Researcher: The target is a nucleotidyltransferase domain-containing protein from Thermaerobacter.

Target sequence: MDEGLRRVFPAAADSEREALGMAVGRVLAEWDELDFALGFGSFFEGLPYRDLDVALHSRDGRPLDEATLAAIGRACERVVRLPVDVVDLVAAPLPLRFWASRGIALLVRNPERLADWKERTWLAYWDMAWMYRQQWRDLVRP

Starting antibody Fv, numbered sequentially along each chain: VH: QVQLVQSGAEMKKPGASVKVSCKASGYTYTDSLDHWVRQAPGQGLEWMGWILFAFGRTNYAQKFQDWVTMTRDTSINTAYMELRLRSDDTAVYYCARFTIVSPSEIRSDWGQGTLVTVSS VL: DIQMTQSPSFLSASVGDRVTITCRASQGIGNYLAWYQQKPGKAPKLLIYAASTLARGVPSRFGGSGSGTEFTLTISSLQPEDFATYYCQQLSLSSGTFGPGTKVEIK

Predicted structure:
Amino acid sequence: MDEGLRRVFPAAADSEREALGMAVGRVLAEWDELDFALGFGSFFEGLPYRDLDVALHSRDGRPLDEATLAAIGRACERVVRLPVDVVDLVAAPLPLRFWASRGIALLVRNPERLADWKERTWLAYWDMAWMYRQQWRDLVRP
Amino acid sequence: QVQLVQSGAEMKKPGASVKVSCKASGYTYTDSLDHWVRQAPGQGLEWMGWILFAFGRTNYAQKFQDWVTMTRDTSINTAYMELRLRSDDTAVYYCARFTIVSPSEIRSDWGQGTLVTVSS
Amino acid sequence: DIQMTQSPSFLSASVGDRVTITCRASQGIGNYLAWYQQKPGKAPKLLIYAASTLARGVPSRFGGSGSGTEFTLTISSLQPEDFATYYCQQLSLSSGTFGPGTKVEIK
Repeated sequence: MDEGLRRVFPAAADSEREALGMAVGRVLAEWDELDFALGFGSFFEGLPYRDLDVALHSRDGRPLDEATLAAIGRACERVVRLPVDVVDLVAAPLPLRFWASRGIALLVRNPERLADWKERTWLAYWDMAWMYRQQWRDLVRP
Repeated sequence: QVQLVQSGAEMKKPGASVKVSCKASGYTYTDSLDHWVRQAPGQGLEWMGWILFAFGRTNYAQKFQDWVTMTRDTSINTAYMELRLRSDDTAVYYCARFTIVSPSEIRSDWGQGTLVTVSS
Repeated sequence: DIQMTQSPSFLSASVGDRVTITCRASQGIGNYLAWYQQKPGKAPKLLIYAASTLARGVPSRFGGSGSGTEFTLTISSLQPEDFATYYCQQLSLSSGTFGPGTKVEIK
């Protein structure tokens, strides 16, 4: 129950969001297994926030292991000096993938692969939203 | 809050084309799924197809597959439906925008309709 | 594309009546079914999607049920503003086909 003790930071200025997004992108670029990464959630939306949400997609379409996710998260935190939550998009539930897909690009090795992934994600999301609305609500609870 | 404003009525002859526009205002999201639906005078609703606004991907009803083209311009938040007209295509043409407002809520917004009259 | 039918094609009813409209799909469509209300000269209004989910702002007297090939719209106590034409629609990524409509008229 210590989640309620986590500091809520005031919304970041546009220039700070841009600068920290670029810094995270430079860190992520060191990881050859990543194809693209997206910044999403309150920080990148310019709202009061508790952390930076960073979504990662592997180059080979396979889930990243937990040790790799933890190492990436720590590397990002060392640079930005703020809490960073990393999410593996290959393993994430569809509602979380959709939310992340509306975020900003932090790392893009191939723009066409990112665009294709977004399109597939949005089509799947529309299909799920009409068919399994109650399940979707349960999956996106913070 | 969200309003869809369609282009004005048109009078056309068979063999011409018409391009109906549908401009959205009131918010900045481009994640909509936009449908086109028509209604001939005194008749029911007829689905023509949809366009996934952000990406331009389309799915047309079989009846319209070789006759309709749906496009969009994301920079002005406007969807378009272009139809090669035949004599039986007189109808009111509607755009209908579906957006996901929250994890559990879908919103539908409809344009005012555009009357296209085809007379020989 | 699938075919959608509705019954009845029209009905005459009084304020306070319970009204039931049936929609049938030519093949199974799960719960990919929407209901619309349309008044003369106006665009359709979404009442229900996913067979039974009320859209925002729709009165609770409207209810939807069914799955597969047979679906029902019920108005539990008809109000003066409910006299309109009602359409079902398969509303999914694969299709958006409408039924032919049911006109509800004042008796």

Modeller: All structures and outcomes here are computed predictions, and none has been measured experimentally.

Researcher: Heavy-chain Ile100 rests against target Tyr125 and Trp126, while light-chain Tyr32 hydrogen-bonds to target Asp127 and contacts Trp130. How would Ile100Leu + Tyr32Val change engagement?

Modeller: Predicted engagement is about unchanged, so the starting design stays. Leucine adds target Phe98, while valine trades tyrosine's contacts for target Met131. Gains and losses may cancel.

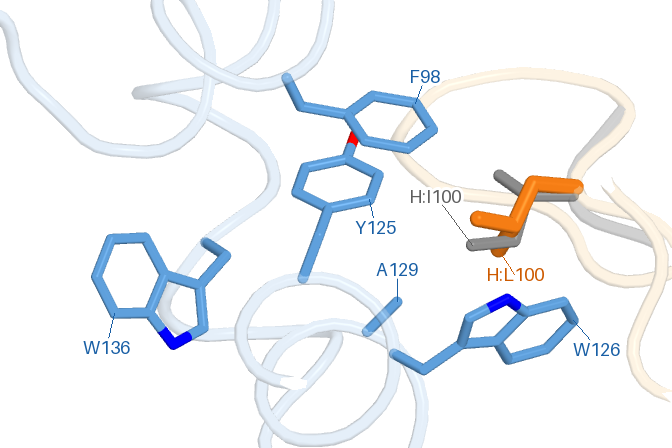
Heavy-chain Ile100Leu near target Phe98, Tyr125 and Trp126, with the old side chain gray, the new orange and the target blue. Throughout, dashed lines are the polar contacts of just the one model drawn; the description keeps to bonds found in a majority of the models.

Researcher: Heavy-chain Pro103 touches target Trp136, and light-chain Leu93 touches target Leu123 and Asp127. Does Pro103Thr + Leu93Tyr improve binding, or is it a liability?

Modeller: It's a predicted liability. The complex cannot be placed reliably, so lost loop rigidity and crowding by tyrosine are only guesses.

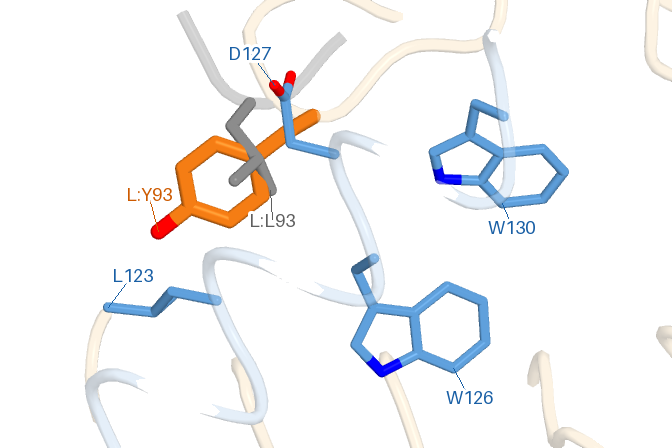
Light-chain Leu93Tyr near target Leu123 and Asp127.

Researcher: Heavy-chain Leu52, in CDR-H2, sits against target Leu123. Would you expect Leu52Val to help?

Modeller: No, it should hinder engagement greatly. No dependable pose emerges, but the shorter, beta-branched valine may fall short of that hydrophobic partner.

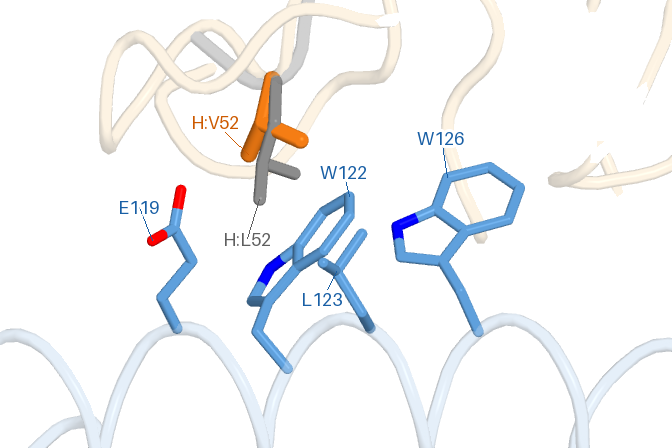
Heavy-chain Leu52Val near target Trp122 and Leu123.

Researcher: Heavy-chain Ser104 makes a backbone hydrogen bond with target Arg133, and light-chain Leu91 lies against target Trp130. What happens to binding with Ser104Arg + Leu91Asn?

Modeller: It likely stays put, so neither edit is kept. Arginine retains the bond but brings its positive charge near target Arg137. Asparagine keeps touching Trp130 and adds hydrogen bonds to it, perhaps offsetting that repulsion.

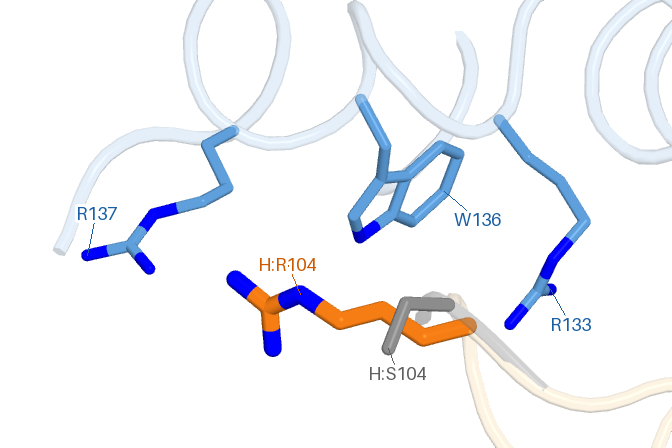
Heavy-chain Ser104Arg near target Arg133 and Arg137.

Researcher: Heavy-chain Phe98 contacts target Trp126. Does heavy-chain Phe98Gly + light-chain Leu91Ile, at the Trp130 contact, bind more tightly than the best design so far?

Modeller: No, about as tightly in the prediction, and it is set aside. Glycine hardly reaches Trp126, while isoleucine still meets Trp130. The phenyl ring seems dispensable in this combination.

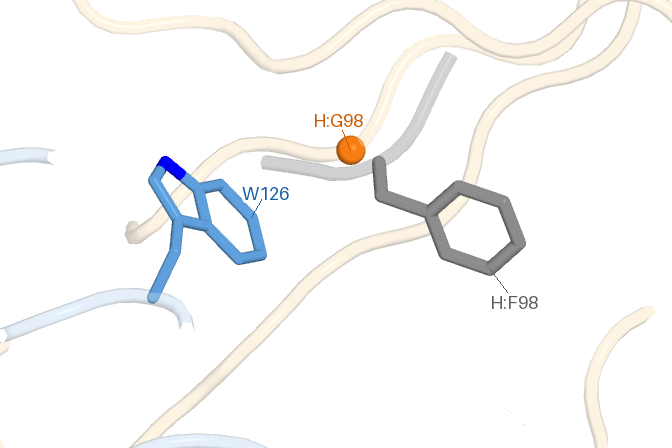
Heavy-chain Phe98Gly beside target Trp126.

Researcher: How would heavy-chain Phe98Thr alone, at that same Trp126 contact, change engagement?

Modeller: It weakens predicted engagement and leaves the pose uncertain. Losing the ring is an incomplete explanation, since glycine is tolerated alongside Leu91Ile. Threonine's polar branch may fit poorly here.

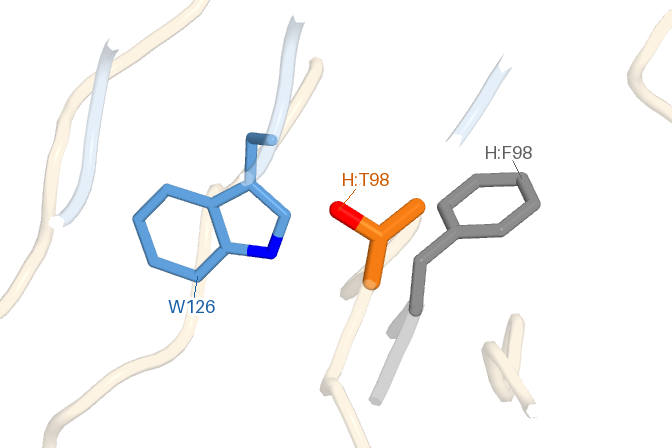
Heavy-chain Phe98Thr beside target Trp126.

Researcher: Heavy-chain Thr30 grazes target Trp122, and heavy-chain Ser104 has its backbone bond with target Arg133. Is Thr30Asp + Ser104Arg an improvement or a liability?

Modeller: It improves predicted binding and becomes the best design so far. Asp30 settles against Trp122, and Arg104 against target Arg137. Heavy-chain Phe55 gains target Ala115 and heavy-chain Ile100 gains a backbone hydrogen bond with target Arg102, though heavy-chain Pro103 leaves target Trp136. The loops may seat better, but neither edit can take sole credit.

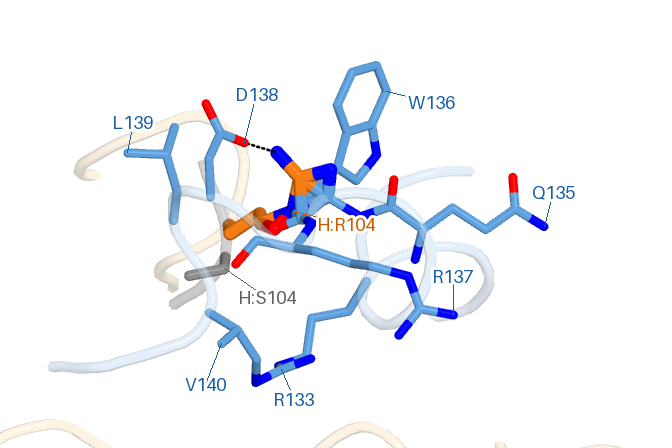
Heavy-chain Ser104Arg near target Arg133, Trp136 and Arg137.

Researcher: In CDR-H1, heavy-chain Asp31 forms a salt bridge with target Arg102, touches target Phe98 and Trp122, and makes a backbone hydrogen bond with target Trp126. Should Asp31Gly help?

Modeller: No, it should hinder engagement. Of those contacts only the backbone bond survives, and heavy-chain Asp30 loses Trp122 too. The aspartate probably anchors the loop through both charge and fit.

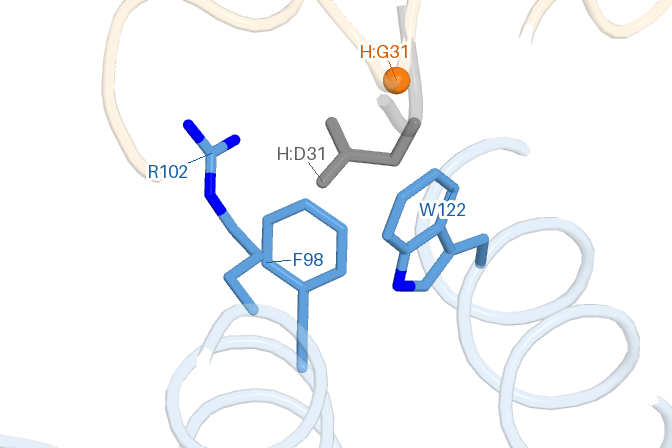
Heavy-chain Asp31Gly near target Phe98, Arg102 and Trp122.

Researcher: Heavy-chain Thr99 only brushes target Trp126. What happens with heavy-chain Asp31Glu + Thr99Arg, which also alters that salt-bridging residue?

Modeller: Binding likely goes down. Glutamate keeps the bridge but loses target Phe98 and the Trp126 bond, while arginine adds no contact. Heavy-chain Ile100 also loses its bond with target Arg102. The longer acid may shift the loop, though either edit could be responsible.

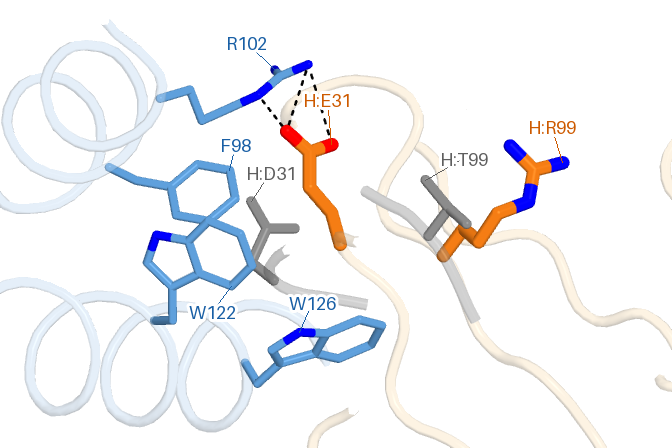
Heavy-chain Asp31Glu + Thr99Arg near target Arg102, Trp122 and Trp126.

Researcher: Heavy-chain Leu52 meets target Leu123, and light-chain Leu91 meets target Trp130. Does Leu52Tyr + Leu91Trp bind more tightly than the best design so far?

Modeller: No, it is predicted to bind far less tightly. Tyrosine adds target Trp122 and tryptophan adds target Trp126, but heavy-chain Asp31, Phe98 and Ile106 each lose a contact. The added bulk may push neighbours away.

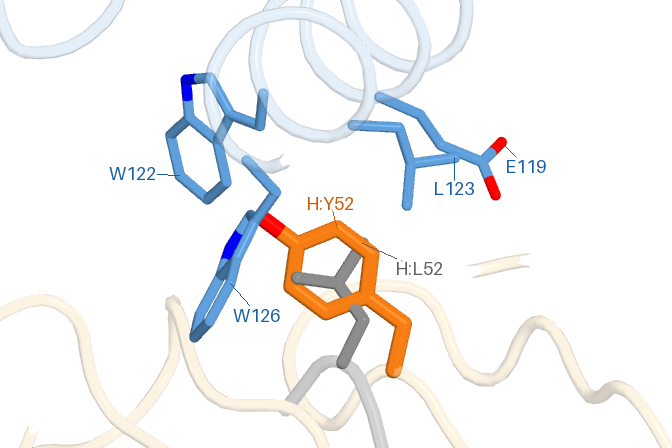
Heavy-chain Leu52Tyr near target Trp122 and Leu123.

Researcher: Heavy-chain Ile106, in CDR-H3, nestles against target Trp126, Ala129 and Trp130. How would Ile106Leu change engagement?

Modeller: It weakens modelled engagement. Leucine retains only Trp126, and light-chain Tyr49 also loses Trp130. The two side chains are equally large, so the branching pattern probably matters.

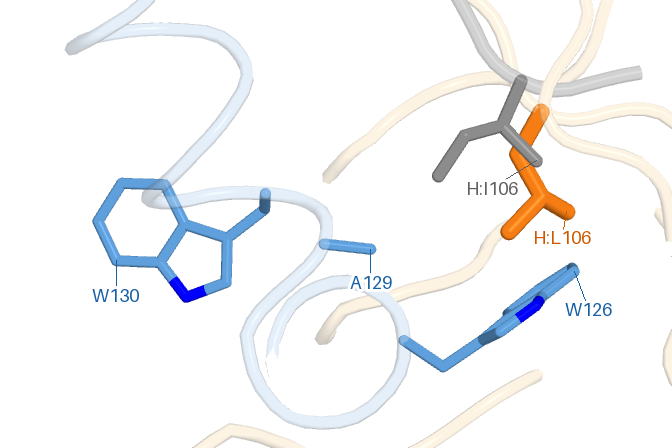
Heavy-chain Ile106Leu near target Trp126, Ala129 and Trp130.

Researcher: Heavy-chain Thr99 has just that faint contact with target Trp126. Does Thr99Ser improve binding, or is it a liability?

Modeller: It improves predicted binding and is carried forward. Serine's own contact is just as faint, but neighbouring heavy-chain Ile100 now reaches target Trp99. Removing a methyl group may let CDR-H3 settle closer.

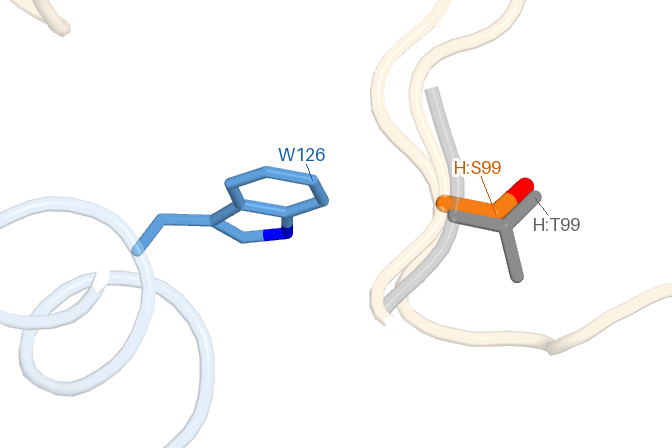
Heavy-chain Thr99Ser beside target Trp126.

Researcher: Heavy-chain Ala54 leans on target Trp122, and heavy-chain Ser108 has no lasting target contact. Would you expect Ala54Gly + Ser108Ala to help?

Modeller: Yes, it should help, and both edits are kept. The contacts don't explain why. Glycine scarcely touches Trp122, Ala108 stays clear of the target, heavy-chain Trp50 loses target Leu123, and light-chain Tyr32 loses its bond to the target Asp127 backbone.

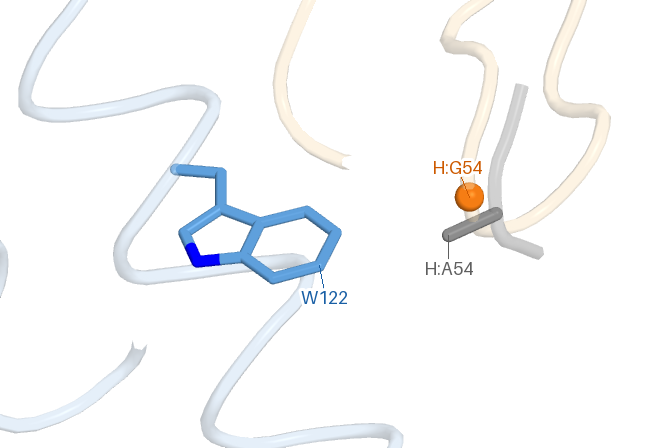
Heavy-chain Ala54Gly beside target Trp122.

Researcher: Heavy-chain Ile100 now contacts target Phe98, Trp99, Tyr125 and Trp126, with its backbone bond to Arg102. Heavy-chain Glu105 skims target Arg133. What happens with Ile100Leu + Glu105Lys?

Modeller: Binding likely drops sharply. Leucine loses Trp99, lysine makes no stable contact, and heavy-chain Pro103 loses a backbone bond with Arg133. Reversing charge near an arginine is a plausible cause, since Ile100Leu is tolerated in the first round, but that involves a different background and partner edit.

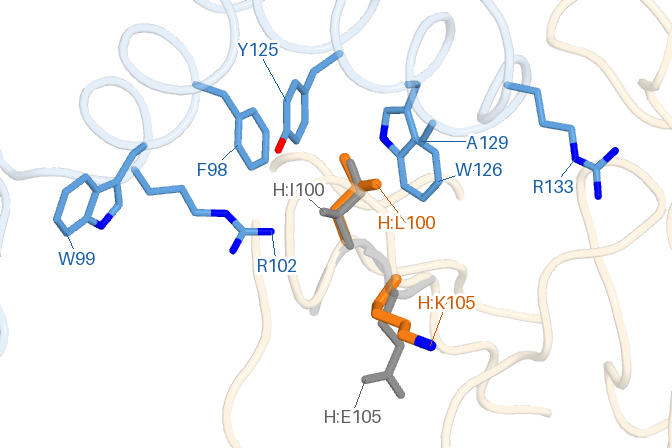
Heavy-chain Ile100Leu + Glu105Lys near target Trp99, Tyr125 and Arg133.

Researcher: Heavy-chain Leu33 touches target Trp126, and heavy-chain Gly54 lies at the edge of target Trp122. Does Leu33Ile + Gly54Pro bind more tightly than the best design so far?

Modeller: No, far less tightly by prediction. Both new residues contact their tryptophans, yet heavy-chain Asp30 loses Trp122, and heavy-chain Asp31 loses target Phe98 and its Trp126 bond. Proline's rigidity or isoleucine's branching may displace CDR-H1.

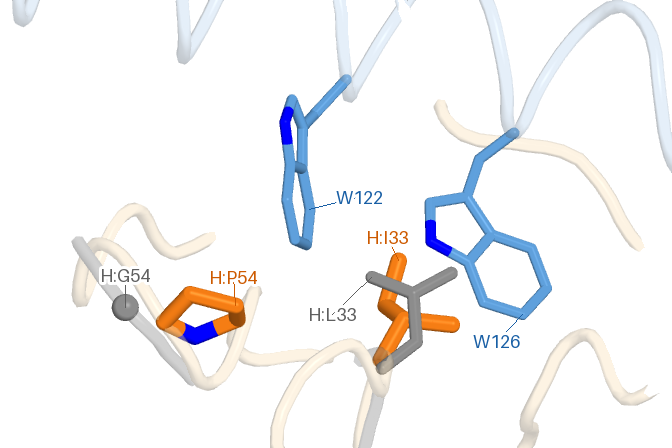
Heavy-chain Leu33Ile + Gly54Pro near target Trp122 and Trp126.

Researcher: Heavy-chain Tyr29 rests on target Arg102, and heavy-chain Arg104 now only grazes target Arg133. How would Tyr29Asn + Arg104Lys change engagement?

Modeller: It leaves predicted engagement about unchanged and isn't adopted. Asparagine still touches Arg102, and lysine makes a backbone bond with Arg133. Both positions seem fairly permissive.

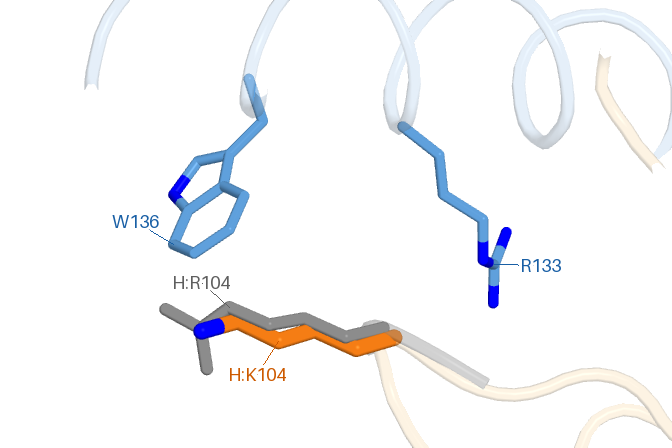
Heavy-chain Arg104Lys near target Arg133 and Trp136.

Researcher: Heavy-chain Asp30 sits against target Trp122, and light-chain Ala50 hardly meets target Trp130. Does Asp30Trp + Ala50Met improve binding, or is it a liability?

Modeller: Neither; it's predicted to be neutral and isn't kept. Tryptophan retains Trp122, and methionine reaches target Ala129, Trp130 and Arg133. Light-chain Tyr32 loses its hydrogen bond to target Asp127, which may cancel the gain.

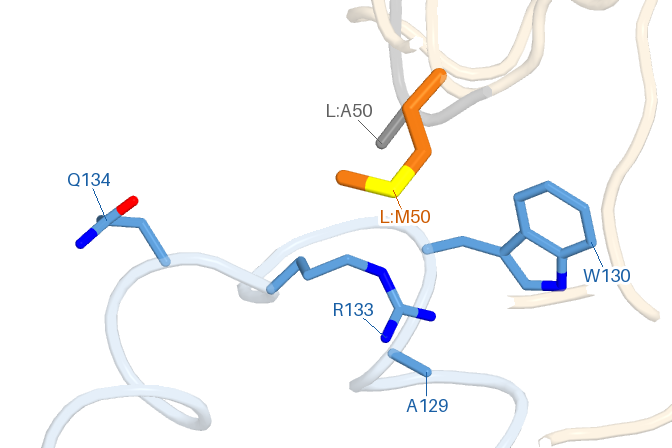
Light-chain Ala50Met near target Ala129, Trp130 and Arg133.

Researcher: Which design is best overall?

Modeller: The one carrying heavy-chain Thr30Asp + Ala54Gly + Thr99Ser + Ser104Arg + Ser108Ala, with the light chain unchanged. It is predicted to bind far better than the start, with a confidently modelled interface.

Final sequence: VH: QVQLVQSGAEMKKPGASVKVSCKASGYTYDDSLDHWVRQAPGQGLEWMGWILFGFGRTNYAQKFQDWVTMTRDTSINTAYMELRLRSDDTAVYYCARFSIVSPREIRADWGQGTLVTVSS VL: DIQMTQSPSFLSASVGDRVTITCRASQGIGNYLAWYQQKPGKAPKLLIYAASTLARGVPSRFGGSGSGTEFTLTISSLQPEDFATYYCQQLSLSSGTFGPGTKVEIK

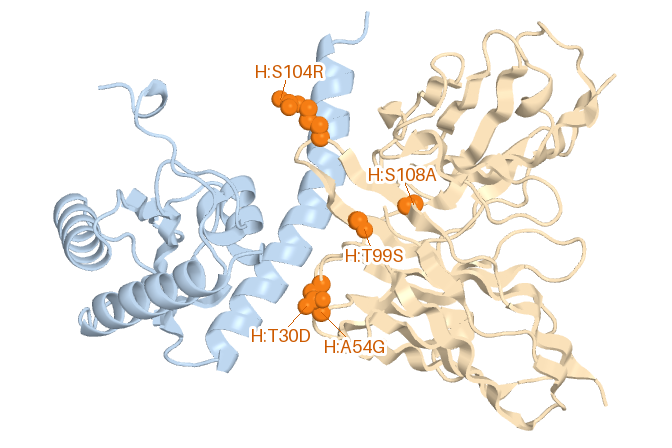
The whole final complex, with the target pale blue, the binder pale orange and the changed side chains as orange spheres.

Researcher: What does this target want from a binder?

Modeller: The predictions favor closely fitted hydrophobic side chains along its helical Trp122, Leu123, Trp126 and Trp130. On the heavy chain, that means Leu52 against Leu123, Ile106 between Trp126 and Trp130, and Ile100 reaching the neighbouring aromatics, supported by Leu33 and Phe55. Light-chain Tyr32, Leu91 and Leu93 cover the area around target Asp127 and Trp130.

Charge pairs complete the modelled interface, with heavy-chain Asp31 meeting target Arg102 and heavy-chain Arg57 meeting target Glu119. Small residues are favored at heavy-chain 99 and, less certainly, 54.

The predictions argue against heavy-chain valine at 52, glycine at 31, threonine at 98 and leucine at 106. Paired edits also suggest avoiding large aromatics at heavy-chain 52 and light-chain 91 together, proline at heavy-chain 54, and lysine at heavy-chain 105. An added contact seems to help only when its neighbours keep their fit.